User: The target is nucleoside triphosphatase YtkD from Clostridium: MKIKFYEKNIIENEKLLYAIVVSRYKNKWIFVKHKERNTWEIPAGHREIDEDINLTAKRELFEETGAKEFEILYMYDYSLEIDGKESYAALFFAEIYSLENLPDFEIGEVKEFKDIPKNLTYPSIQPKLFEKIKEELIGSINQIMSERL

The starting binder is a nanobody: QVQLVESGGGLVQPGGSLRLSCAASGFTLTPSPVPFVGWFRQAPGQGLEAVAAILDDDDKTYYADSVKGRFTISRDNSKNTLYLQMNSLRAEDTAVYYCAAAFSLIAVLRGKFDYWGQGTLVTVSS

Predicted complex (target, then binder):
Amino acid sequence: MKIKFYEKNIIENEKLLYAIVVSRYKNKWIFVKHKERNTWEIPAGHREIDEDINLTAKRELFEETGAKEFEILYMYDYSLEIDGKESYAALFFAEIYSLENLPDFEIGEVKEFKDIPKNLTYPSIQPKLFEKIKEELIGSINQIMSERL
Amino acid sequence: QVQLVESGGGLVQPGGSLRLSCAASGFTLTPSPVPFVGWFRQAPGQGLEAVAAILDDDDKTYYADSVKGRFTISRDNSKNTLYLQMNSLRAEDTAVYYCAAAFSLIAVLRGKFDYWGQGTLVTVSS
Repeated sequence: MKIKFYEKNIIENEKLLYAIVVSRYKNKWIFVKHKERNTWEIPAGHREIDEDINLTAKRELFEETGAKEFEILYMYDYSLEIDGKESYAALFFAEIYSLENLPDFEIGEVKEFKDIPKNLTYPSIQPKLFEKIKEELIGSINQIMSERL
Repeated sequence: QVQLVESGGGLVQPGGSLRLSCAASGFTLTPSPVPFVGWFRQAPGQGLEAVAAILDDDDKTYYADSVKGRFTISRDNSKNTLYLQMNSLRAEDTAVYYCAAAFSLIAVLRGKFDYWGQGTLVTVSS
């Protein structure tokens, strides 16, 4: 398995299969559990035909968490190669200010964690995506701490 | 009314120590809902410089390279107060010191801070 990150908007929208939304609410990380699974995952969903990936991210964030009021940033594109098959997706960061009741779709539970949970649906992929976002946040803070403006 | 009020500034000799305080009112300095609290400074004729910060539940503290090992940021949730302990002070530390808070991590990523104090002057001179 091989993952490669790109600057946002490098991969053509039509090639982006899904949006992954690393999300915070009340200073904790949001993970979701599919009704048919006993594992946690980062909020995510497939881009619909002719859908802009930014709309995918916003729509899926609501559908999977019930997020009502939020800010969202497009952070990266990435590729994933498994067994010679390559796919593309977009990685977002969201700060959620309010949640509604969880919509009745495929997700059965939304939970807040201080750090990434151990029991993940995608344990070889999602920790790398989560850490990429954390590295960007830390890097931005370090840049603020080093600037003179 | 949301306010941040700094105190503890003054004149000190090189090598000396000071402790700055920042009292918050109208909101809490606890990690929720304010994920970033910190200290900034501005020396005469200079731009604004970040000094130290606490992110989230005090899990992460950050310091400018110029103050690492000499300054310590902390907070007391029972007093709703942020502190900056400044040791081994140098002439270069002379500045007006401000405390600031950011509402969200996205605000921090954008370099936007929602609340600022009025500042307290620190002068390090022989």

Advisor: The structures and binding effects that follow, however plausible, are predictions rather than measurements.

User: Numbering each chain sequentially, how does asparagine in place of the binder's Ile106 look for binding?

Advisor: Poor; predicted binding deteriorates. This CDR3 isoleucine lies against the target's Glu71, Leu73, Phe93 and Glu95. Asparagine keeps only Glu71 and Leu73 and loses a backbone hydrogen bond to Glu95. Its polar amide probably suits this partly hydrophobic patch less well.

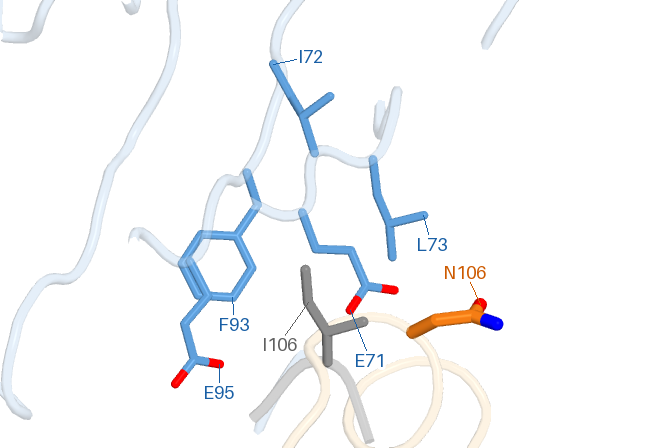
Asparagine (orange) in place of Ile106 (gray), with target residues in blue, including Glu71, Leu73, Phe93 and Glu95. Dashes in these pictures mark polar contacts in a single prediction; the description keeps to bonds found in a majority of the models.

User: Does arginine in place of Gly111 make the binder hold the target more tightly?

Advisor: Yes, it is predicted to bind far more tightly. Glycine makes no lasting contact, whereas arginine reaches from CDR3 along the target's Ile144 and forms a salt bridge with Glu147. The binder's Val108 also meets target Ile141. This becomes the best design so far.

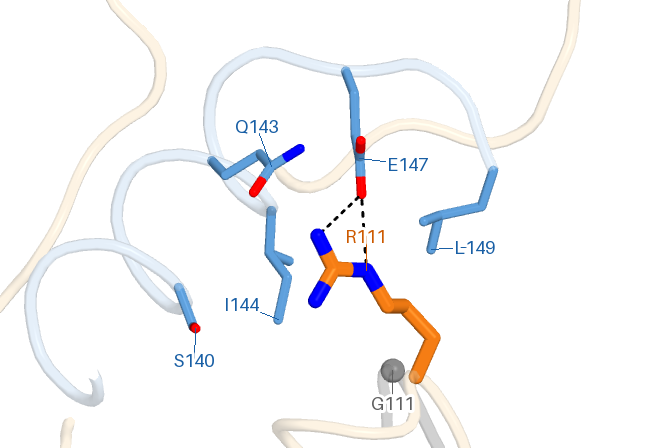
Arginine in place of Gly111, near target Ile144 and Glu147.

User: Would a variant with phenylalanine in place of Tyr62 and lysine in place of Arg111 bind less well?

Advisor: No, it is expected to bind about as well, and neither change is kept. In CDR2, phenylalanine preserves tyrosine's contacts with the target's Ile141 and Met145 and adds Ile138 and Asn142. Lysine, long and positive like arginine, still engages target Ile144 and Glu147.

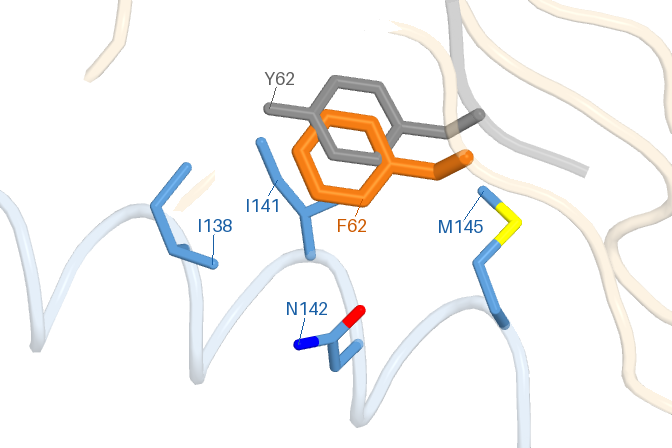
Phenylalanine in place of Tyr62, near target Ile138, Ile141, Asn142 and Met145.

User: Does leucine in place of Arg111 enhance affinity over the best design so far?

Advisor: No, computed affinity is diminished, so arginine stays. Leucine still touches the target's Ile144 but cannot form the salt bridge with Glu147, and the binder's Val108 leaves target Ile141. Hydrophobic contact alone seems insufficient here.

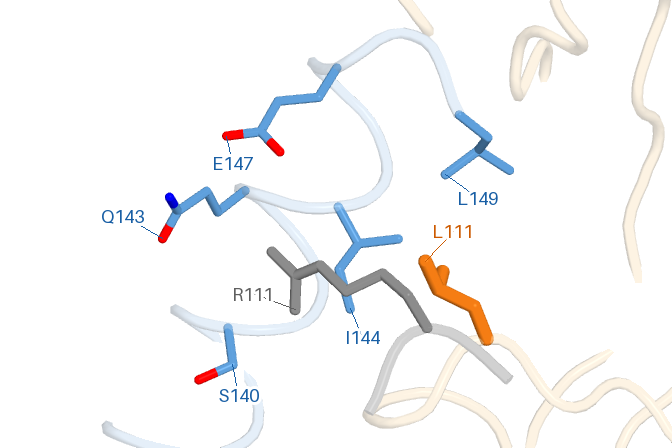
Leucine in place of Arg111, near target Ile144 and Glu147.

User: Tell me plainly whether leucine in place of Phe113 helps or harms binding.

Advisor: Neither, really, in the prediction, and phenylalanine stays. Its ring, in CDR3, rests on the target's Ile144, while leucine finds no stable partner. The binder's Ile106 also loses touch with target Glu95. These contacts appear dispensable.

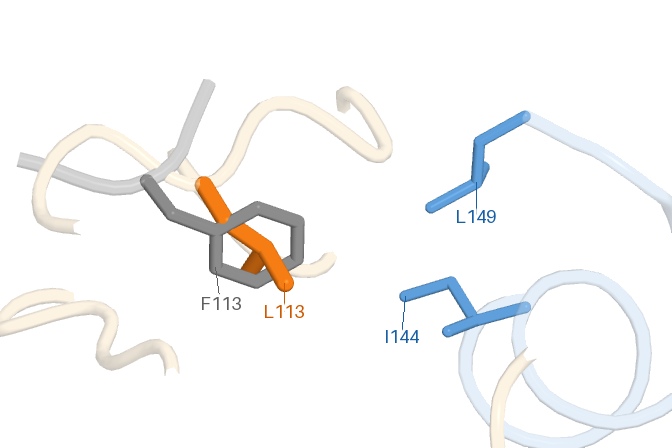
Leucine in place of Phe113, near target Ile144 and Leu149.

User: Do tyrosine in place of Val108 and valine in place of Phe113 make the association less stable?

Advisor: Yes, the modelled association becomes much less stable, and both are dropped. In CDR3, tyrosine extends valine's contact with the target's Ile141 to Ser140 and Ile144, and hydrogen-bonds to Ile141's backbone. However, binder position 113 loses target Ile144, Tyr62 loses target Met145, and Arg110 loses its salt bridge to target Glu71. The bulky ring may displace its neighbours, but this step cannot separate the changes.

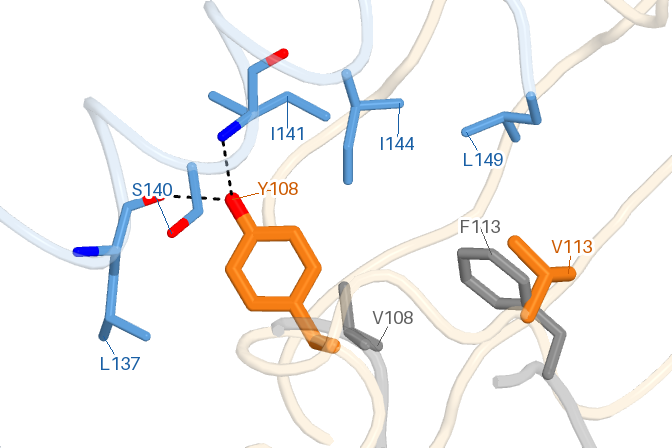
Tyrosine in place of Val108 and valine in place of Phe113, near target Ser140, Ile141 and Ile144.

User: With Arg111 now present, how does asparagine in place of Ile106 look?

Advisor: Poor again; predicted binding weakens, and isoleucine stays. Asparagine hydrogen-bonds to the backbone of the target's Glu71 and still touches Leu73 and Phe93, but loses Glu95. The new bond apparently cannot make up for a hydrophobic side chain.

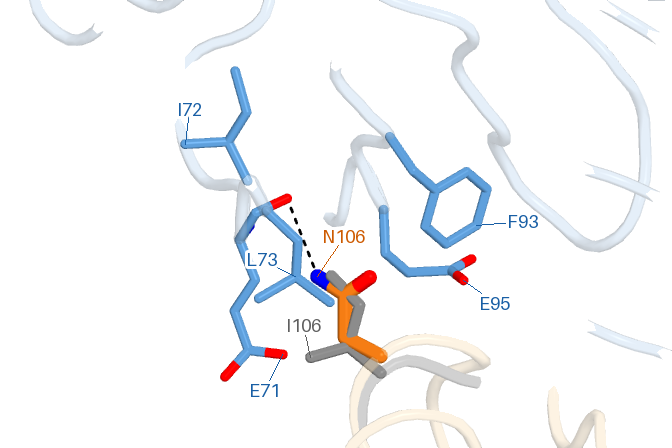
Asparagine in place of Ile106, near target Glu71, Leu73, Phe93 and Glu95.

User: Does the variant with glutamine in place of Arg111 bind more tightly than the best design so far?

Advisor: No, predicted binding is essentially unchanged, so arginine remains. Glutamine stays against the target's Ile144 and trades the Glu147 salt bridge for a hydrogen bond to Gln143. Given leucine's result, this suggests that a long side chain with a polar tip matters more than charge itself.

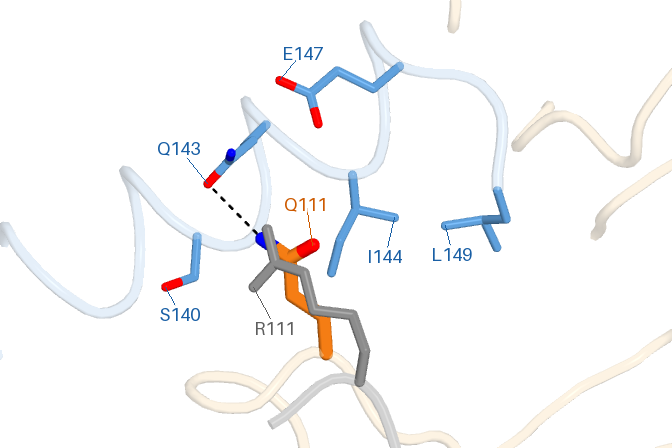
Glutamine in place of Arg111, near target Gln143, Ile144 and Glu147.

User: Would the binder do less well with threonine in place of Arg110?

Advisor: No, it is modelled to bind about as well, and the change is not kept. This CDR3 position exchanges a salt bridge with the target's Glu71 for contact with Leu73. Meanwhile, binder Val108 gains target Ser140 and binder Leu55 loses target Ile141. The salt bridge seems replaceable.

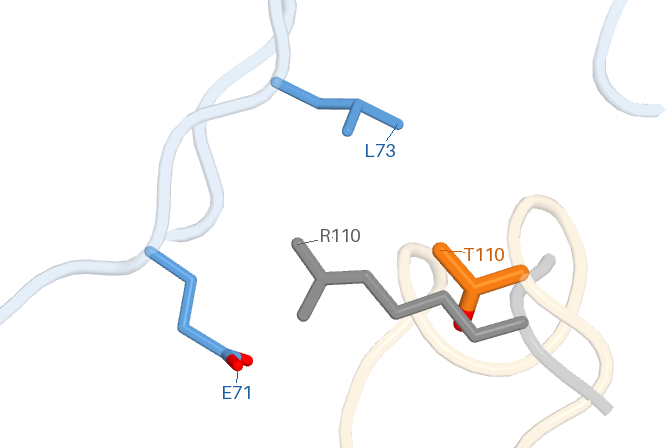
Threonine in place of Arg110, near target Glu71 and Leu73.

User: Does aspartate in place of Ser32 give enhanced affinity?

Advisor: Yes, predicted affinity is enhanced. The CDR1 serine only grazes the target's loop residues Lys26 and Asn27, while aspartate settles against Lys26. Their opposite charges may help, although no salt bridge appears. The binder's Arg111 also gains a hydrogen bond to target Ser140. Asp32 joins the best design so far.

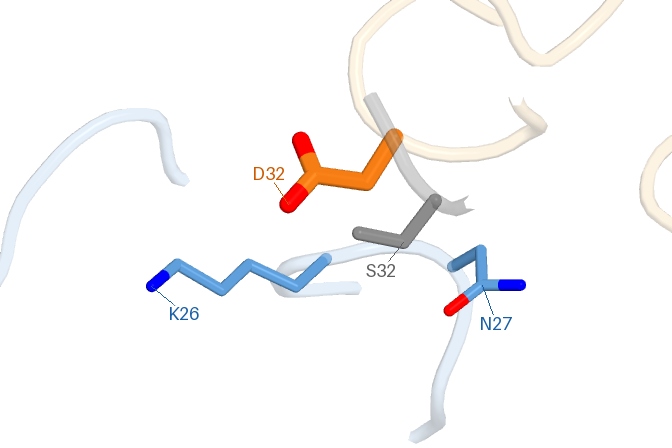
Aspartate in place of Ser32, near target Lys26 and Asn27.

User: Tell me plainly whether serine in place of Tyr62, with tryptophan in place of Val108, helps or harms.

Advisor: It harms predicted binding greatly, and neither is kept. Serine hydrogen-bonds to the target's Asn142 but gives up tyrosine's contacts with Ile141 and Met145. Tryptophan touches target Ile144 instead of Ile141, and binder Asp32 leaves target Lys26. Lost hydrophobic contact with the helix is a plausible cause, though either change could be responsible.

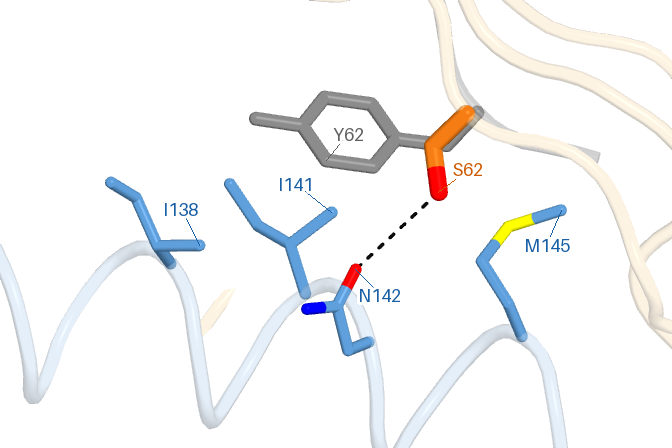
Serine in place of Tyr62, near target Ile141, Asn142 and Met145.

User: Do asparagine in place of Asp56 and glycine in place of Arg111 destabilize the association?

Advisor: Yes, it is computed to be less stable, so both are dropped. Neutral asparagine loses a CDR2 salt bridge to the target's Arg24, though the binder's Asp57 takes it over. Glycine loses the bonds to target Ser140 and Glu147 and scarcely reaches Ile144. The earlier glycine comparison suggests that removing arginine could explain the decline.

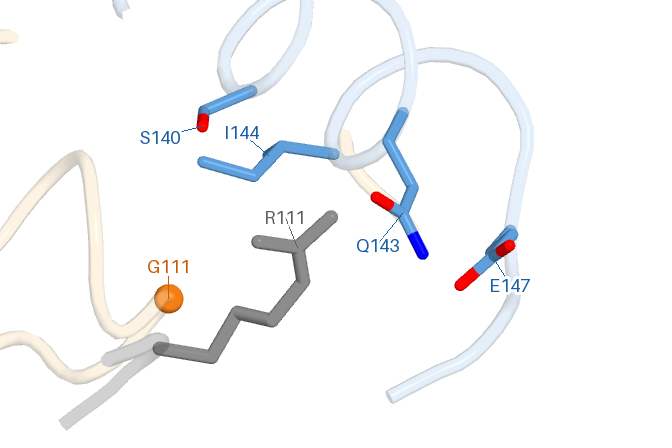
Glycine in place of Arg111, near target Ser140, Ile144 and Glu147.

User: How does leucine in place of Ile106 look for binding?

Advisor: Unremarkable, with predicted binding about the same. Similarly hydrophobic, leucine covers the same target residues: Glu71, Leu73, Phe93 and Glu95. Binder Pro31 gains a backbone hydrogen bond to target Asn27, while binder Leu105 and Arg111 lose hydrogen bonds to target Glu95 and Ser140, respectively. The best design so far stands.

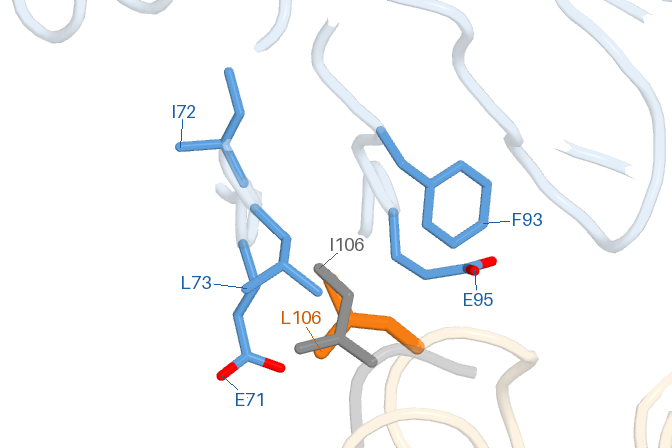
Leucine in place of Ile106, near target Glu71, Leu73, Phe93 and Glu95.

User: With arginine in place of Phe103 and leucine in place of Ile106, is binding tighter?

Advisor: Yes, it is predicted to be tighter, and both changes carry forward. Leucine keeps isoleucine's partners and adds the target's Ala94. Since leucine alone makes little difference, the gain probably involves Arg103, by itself or in combination. The contacts do not explain how: this CDR3 phenylalanine only brushes target Tyr97, and arginine has no consistent partner.

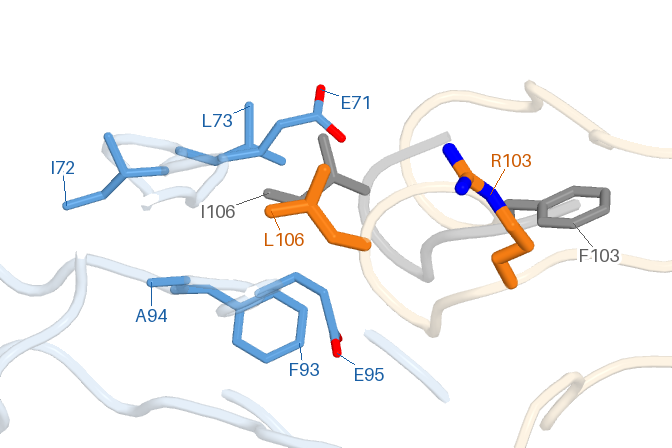
Arginine in place of Phe103 and leucine in place of Ile106, with target Leu73, Phe93, Ala94 and Glu95.

User: Would a variant with threonine in place of Tyr62 bind less well?

Advisor: Yes, it is expected to bind far less well, so tyrosine stays. Threonine hydrogen-bonds to the target's Asn142 and still touches Met145, but loses Ile141. Together with the phenylalanine and serine variants, this suggests that an aromatic ring serves this helix better than a small polar group.

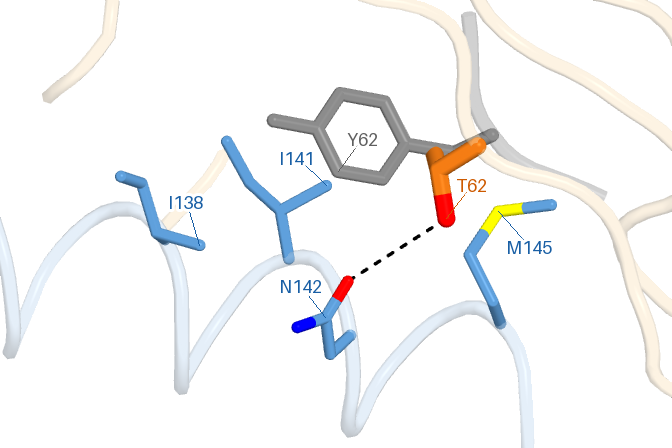
Threonine in place of Tyr62, near target Ile141, Asn142 and Met145.

User: Which design is best overall, and what does this target want from a binder?

Advisor: The best carries Asp32, Arg103, Leu106 and Arg111, and is predicted to bind far better than the start, with a confidently modelled interface: QVQLVESGGGLVQPGGSLRLSCAASGFTLTPDPVPFVGWFRQAPGQGLEAVAAILDDDDKTYYADSVKGRFTISRDNSKNTLYLQMNSLRAEDTAVYYCAAARSLLAVLRRKFDYWGQGTLVTVSS

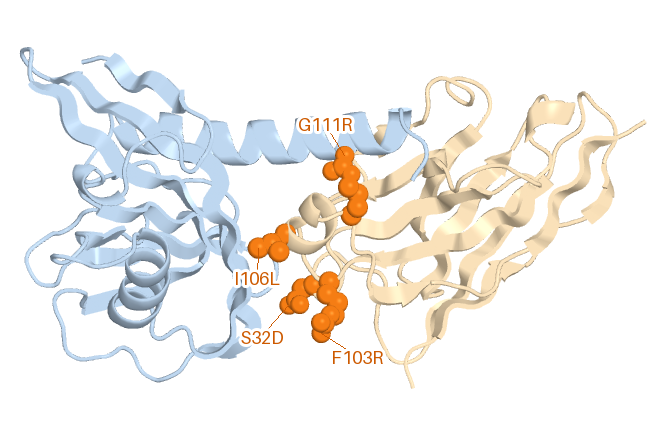
The whole final complex, with the target pale blue, the binder pale orange and side chains that differ from the start as orange spheres.

The predictions favor covering the target's helical Ile141, Ile144 and Met145, using an aromatic ring at binder position 62 and a long, polar-tipped side chain at 111. They favor isoleucine or leucine at 106, against the target's strand residues Leu73 and Phe93. Aspartate at 32, beside target Lys26, adds to predicted binding, as does arginine at 103 alongside Leu106. Binder positions 110 and 113 tolerate threonine and leucine, respectively.

The predictions disfavor small polar residues at 62, asparagine at 106, and glycine or leucine at 111. Large aromatics at 108 also look risky, though they appear only alongside other changes.